# Side-chain chemistry of a minibinder for an HxlR-family regulator

A binder for this site has to cover nonpolar side chains on several helices while accommodating the charged and polar groups that lie among them. Burying hydrocarbon is generally favorable, but taking water away from a polar group is costly unless a new partner is supplied. The target is an HxlR-family transcriptional regulator from Ohtaekwangia koreensis, and the binder is a three-helix protein of 66 residues.

Target sequence: MVAKKENSTNSLNNKVLTKCPMSYTIEMIGGRWKTIILYQLRNDSLRFGQLKKMLPLITEKMLAQQLKQLEIDGLVVRDAKKAIPPHVEYYLSESGKTLLPILTSMADWGQNHNPLTKEC

Starting binder: SDEEERAIEEAARRIREAAEAGDREALERAFEVFKVLLVRRYGIKLSFLEQIEEAFLESFDEAMRS

All structures described here, and every gain, loss or neutral result, are computed rather than measured. Each variant is made from the best design so far and ranked against it.

## Helix 3 and the target helix bearing Met106

The variant L38K/Q51D/F56Y ranks far worse than the starting design. Originally, binder Leu38 rests against target Thr98, Gln51 grazes target Gly31, and Phe56 covers target Ile102, Ser105 and Met106. The variant cannot be placed reliably on the target. Adding a charge and a hydroxyl to packed side chains may be costly, but the replacements cannot be judged separately.

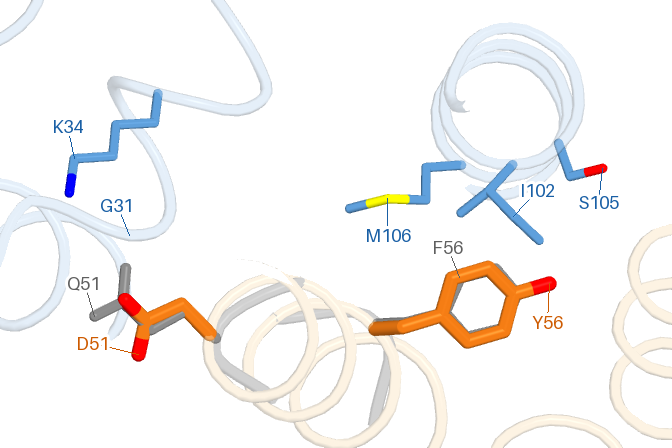
F56Y and Q51D laid onto the earlier pose near target Gly31, Lys34, Ile102 and Met106, with old side chains gray, new ones orange and target residues blue. Each close-up shows one of several predicted models, with close polar atoms joined by dashes; the text counts only contacts that most of the models share.

I44L/F56L/E58R also ranks far worse, so the starting design stands. There, Ile44 in the binder's loop contacts target Leu75, while binder Glu58 has no steady partner. No dependable binding mode emerges for the variant. Leucine may cover the surface around target Ile102 less fully than the Phe56 ring, though the other replacements could also contribute.

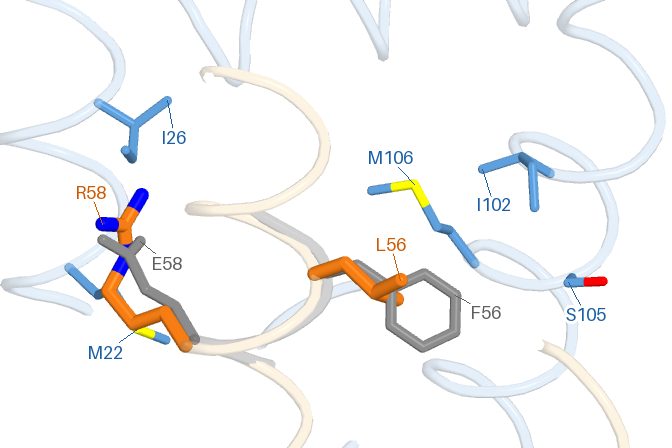
E58R and F56L superimposed on the earlier pose, with target Met22, Ile26, Ile102 and Met106.

S59M ranks better and is carried forward. Binder Ser59, on helix 3, only brushes target Trp109, whereas methionine lies against both Met106 and Trp109 of the target. Binder Phe56 also gains contact with that tryptophan. The long, flexible thioether side chain probably buries nonpolar surface that serine cannot reach.

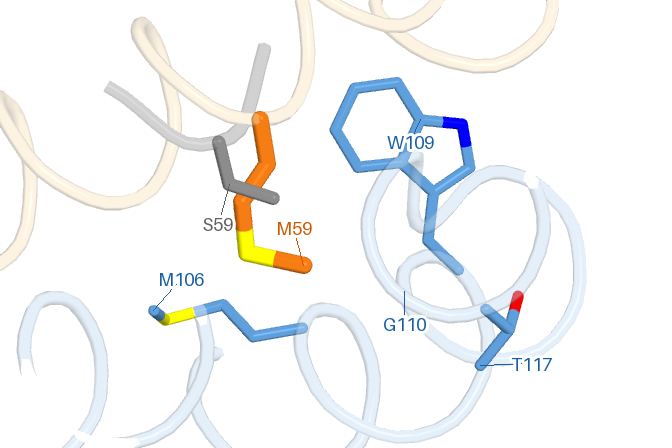
S59M beside target Met106, Trp109 and Gly110.

One helical turn earlier, A55F ranks better again and is kept. The binder's alanine contacts only target Arg32. Phenylalanine retains that contact and extends to target Thr35 and Met106, while binder Ile52 gains target Ile102 and Met106. This suggests that alanine leaves usable space unfilled.

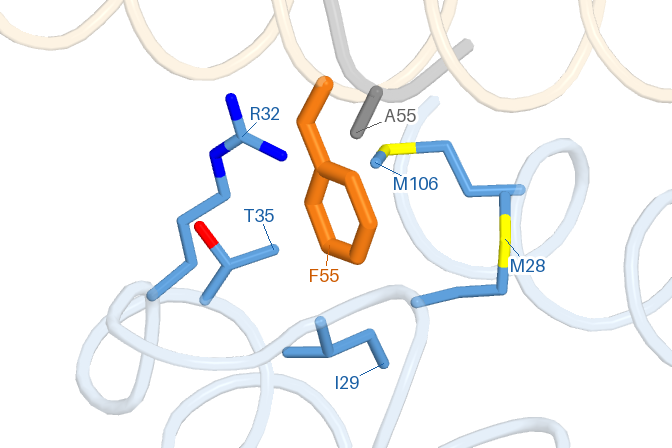
A55F among target Ile29, Arg32, Thr35 and Met106.

## The Pro101 surface and the Arg32 to Thr35 segment of the target

With A12D, the design ranks far worse. Binder Ala12, on helix 1, sits against target Pro101. Aspartate does too, but binder Ile52 loses its contact with target Met106. A proline ring offers a carboxylate no hydrogen-bond donor, so the likely cost is a charge partly removed from water without compensation.

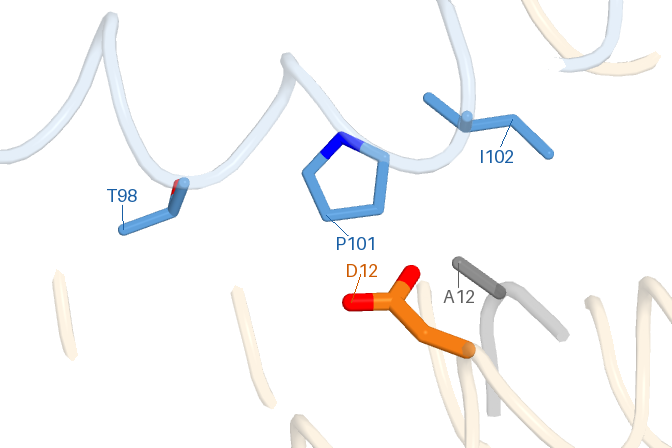
A12D facing target Thr98, Pro101 and Ile102.

Y42R/F48M/Q51E ranks better and becomes the best design so far. Where binder Gln51 scarcely meets target Gly31, glutamate lies along target Arg32 and hydrogen-bonds to the backbone of target Lys34 and Thr35. It also forms a salt bridge with that lysine and a hydrogen bond with the threonine side chain. Backbone NH groups near the start of a helix often lack partners, making this a plausible home for a carboxylate.

Binder Met48 keeps the phenylalanine's contacts with target Lys34, Leu38 and Leu75 and adds Thr35. Binder Arg42 retains target Thr98 but gives up the tyrosine's contact with Ser95. The glutamate network is an attractive explanation, although the gain belongs to the three replacements together.

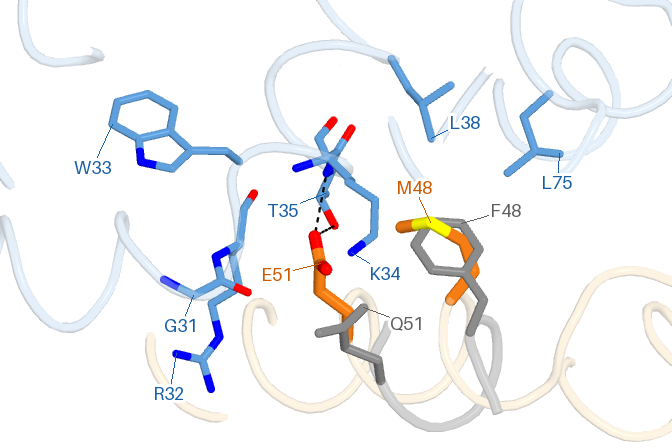
F48M and Q51E with target Arg32, Lys34, Thr35, Leu38 and Leu75.

The pair I52E/E62D ranks far worse. Beforehand, binder Ile52 nestles among target Thr35, Leu99 and Ile102, and binder Glu62 touches target Leu116. Afterward, the complex has no well-defined arrangement. A charge in the largely nonpolar surroundings of position 52 seems the likelier cause, though shortening residue 62 may matter as well.

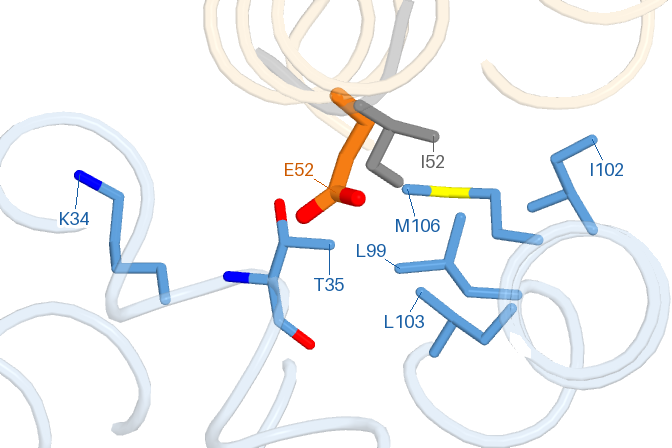
I52E laid onto the earlier pose among target Thr35, Leu99, Ile102 and Leu103.

V33E/F55V ranks better, and both replacements are retained. Binder position 33 makes no persistent target contact in either form. Binder Val55 preserves the ring's contacts with target Arg32, Thr35 and Met106 and adds Ile26. Nearby, binder Ile52 gains target Leu103 and loses Thr35, while binder Glu58 trades a salt bridge with target Arg32 for contacts with Thr25 and Ile29.

Since phenylalanine outranks alanine here, smaller is not simply better. Valine may supply enough nonpolar bulk while letting helix 3 settle differently, but a contribution from V33E cannot be excluded.

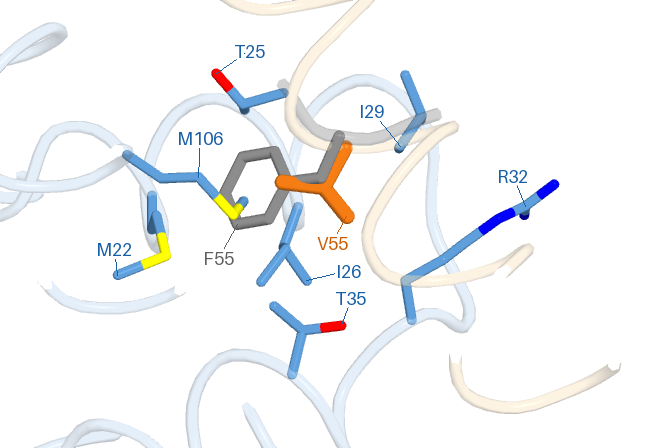
F55V surrounded by target Ile26, Arg32, Thr35 and Met106.

## The target face from Ile102 to Trp109

A19E/F34L/E54M ranks far worse. Binder residue 19 still touches target Trp109, and binder residue 34 still touches target Ile102. The clearest change is at binder position 54, where glutamate lies against target Arg32 and forms a salt bridge, while methionine hardly reaches it. Losing that ion pair may hurt, as may placing a charge beside the tryptophan or shrinking residue 34.

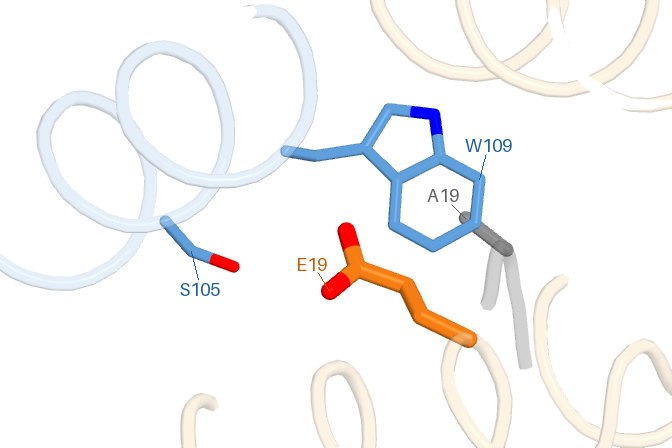
A19E next to target Ser105 and Trp109.

F34M/I52Y/F56Y likewise ranks far worse. In the best design so far, all three binder residues converge on target Ile102. Ile52 also meets target Leu99, Leu103 and Met106, and Phe56 meets target Met106 and Trp109. The variant's placement is too uncertain to assign contacts. The tyrosines plausibly crowd this cluster and bring hydroxyls into it.

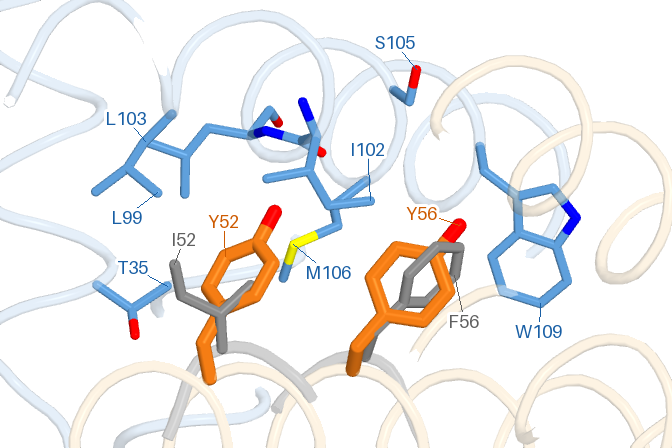
I52Y and F56Y overlaid on the earlier pose, with target Leu99, Ile102, Met106 and Trp109.

Combining A19I/R42H/M59R gives a far worse rank. Binder Ile19 stays on target Trp109, and binder His42 keeps target Thr98 while adding a backbone hydrogen bond with Ser95. Binder Met59, by now seated among target Pro21, Met22, Thr25 and Met106, gives way to an arginine that only skims target Glu27 and Trp109. Vacating this mostly nonpolar patch is a probable cause, consistent with the gain from S59M alone.

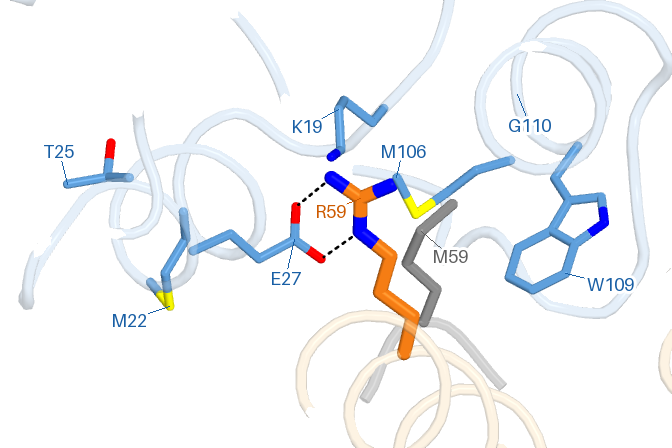
M59R near target Met22, Thr25, Glu27, Met106 and Trp109.

A12Y/F56V ranks far worse too. Binder Ala12 fits against target Pro101 and Ile102, and binder Phe56 spans target Ile102, Met106 and Trp109. No trustworthy complex is predicted after the change. Tyrosine may be too large for the first site and valine too short for the second, and either could account for the result.

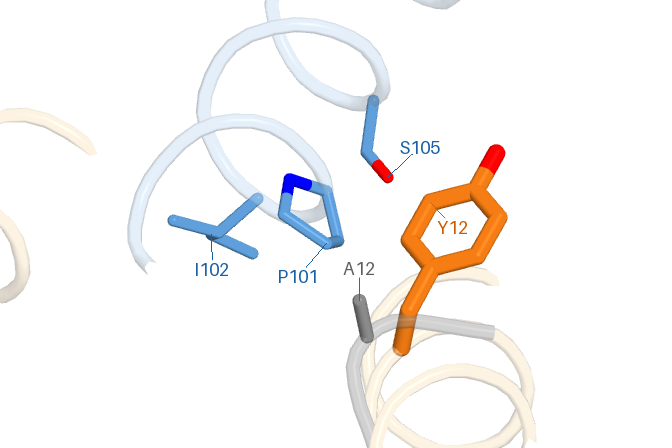
A12Y beside target Pro101, Ile102 and Ser105.

## The binder's loop region and target Asp73

The F31I/M48W variant ranks far worse. Binder Ile31 maintains the phenylalanine's contact with target Ile102. Binder Trp48 keeps target Leu75 and hydrogen-bonds to target Asp73, but lacks the methionine's contacts with target Lys34 and Leu38. Binder Glu51 also loses its hydrogen bond to the target's Lys34 backbone. The bulky indole may displace the start of helix 3, although F31I could share responsibility.

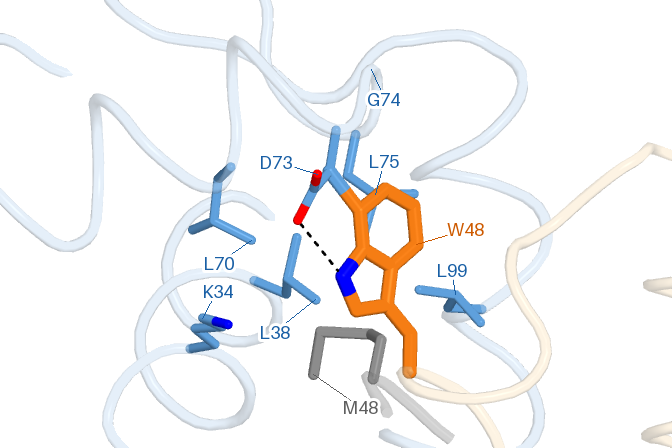
M48W among target Lys34, Leu38, Asp73 and Leu75.

K45R leaves the rank about the same, and lysine stays. Both binder side chains form a salt bridge with target Asp73, though arginine lacks the lysine's additional packing against it. Either cation appears to serve at this loop position.

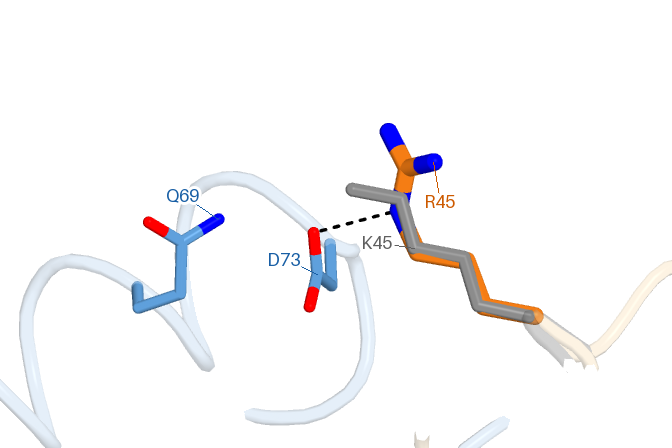
K45R with target Gln69 and Asp73.

## The flanks at target Thr25, Arg32 and Thr98

A19S/E58D/E62K ranks worse. Binder Ser19 remains against target Trp109. Shortening binder Glu58 to aspartate exchanges contacts with target Thr25 and Ile29 for a salt bridge with Arg32. Binder Lys62 loses the glutamate's hydrogen bond to target Thr25 and makes only glancing contact with target Met28 and Ile29. The new ion pair apparently does not repay the combined losses.

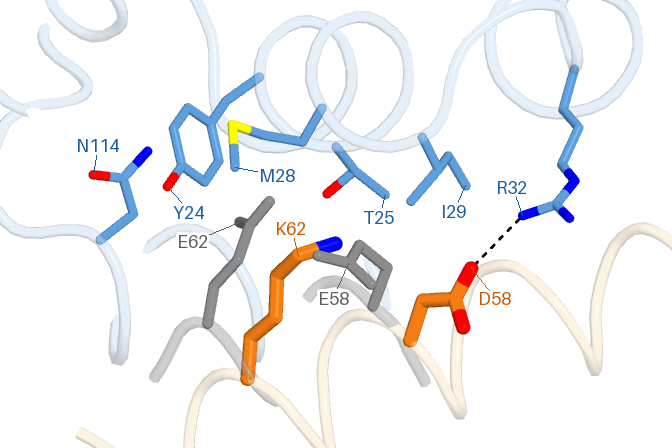
E58D and E62K near target Thr25, Met28, Ile29 and Arg32.

R42L ranks about level with the best design so far and is not adopted. Leucine leans on target Thr98 as arginine does, and binder Ile52 regains target Thr35. The arginine's charge therefore seems to add little here.

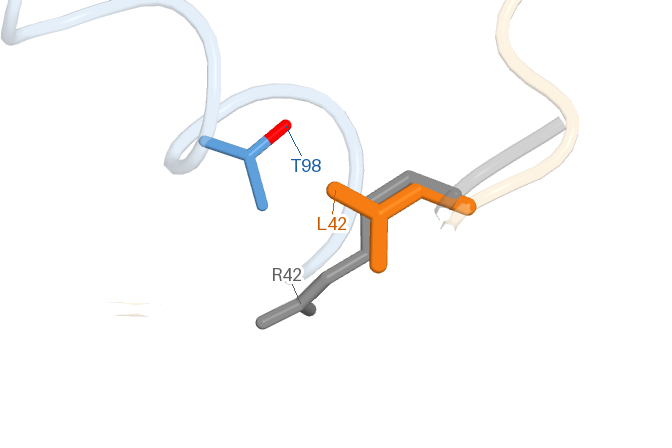
R42L against target Thr98.

E54R/F56Y/E62P ranks far worse. Binder Arg54 and Pro62 have no stable target partners, so the glutamates' salt bridge with target Arg32 and hydrogen bond with target Thr25 both disappear. Binder Tyr56 keeps target Ile102 and Met106 and hydrogen-bonds to Ser105, but no longer reaches Trp109. Repulsion between the arginines and a proline in helix 3 are both plausible penalties, leaving the tyrosine's own effect unresolved.

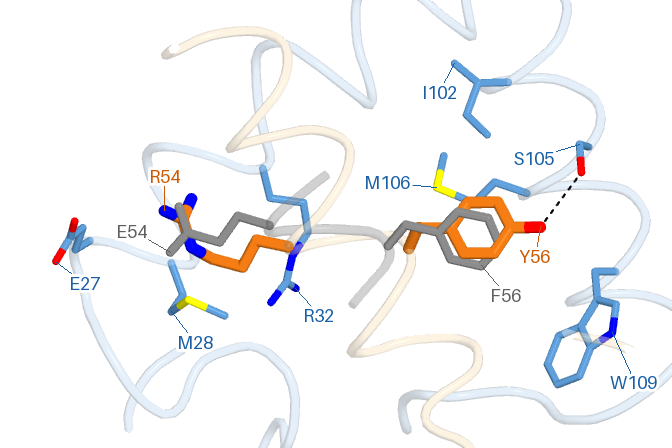
F56Y and E54R with target Arg32, Ile102, Ser105, Met106 and Trp109.

## The interface as a whole

The best design overall carries V33E/Y42R/F48M/Q51E/A55V/S59M. It ranks far better than the start, and its interface is predicted with confidence.

Final binder: SDEEERAIEEAARRIREAAEAGDREALERAFEEFKVLLVRRRGIKLSMLEEIEEVFLEMFDEAMRS

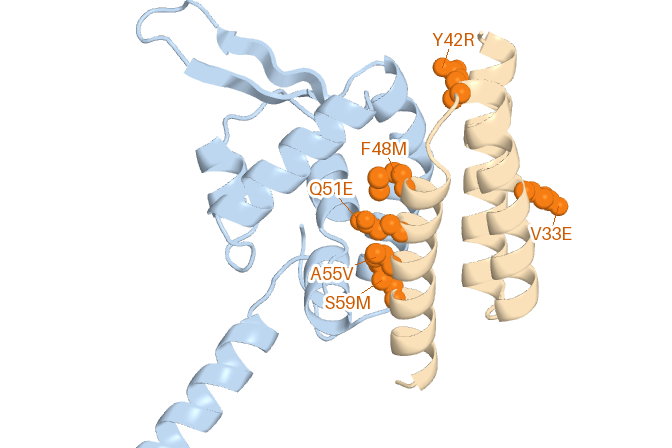
The final complex, with the target pale blue, the binder pale orange and side chains that differ from the start shown as orange spheres.

The predictions favor a continuous nonpolar stripe along binder helix 3. Ile52 and Phe56 cover the target helix from Leu99 to Trp109, Val55 fits between target Ile26 and Met106, and flexible methionines at 48 and 59 extend the stripe at either end. Single replacements support nonpolar side chains larger than alanine at 55 and serine at 59. Every variant that alters 52 or 56 ranks far worse, though always with other replacements present. On the other binder helices, the models favor a small, uncharged residue at 12 against target Pro101 and retain Phe31 and Phe34 against target Ile102.

Beside the stripe, the favored design gives its charges specific partners. Binder Glu51 meets the target backbone at Lys34 and Thr35, Glu54 pairs with target Arg32, Glu58 and Glu62 reach target Thr25, and a cation at 45 pairs with target Asp73. Binder position 42 accepts arginine or leucine.

The predictions argue against a carboxylate at binder position 12. Less directly, they disfavor charge at 52 or 59, very bulky rings at 12, 48 or 52, a smaller or hydroxylated side chain at 56, and loss of the acid at 54. They also caution against gaining an isolated hydrogen bond or salt bridge at the expense of the surrounding packing.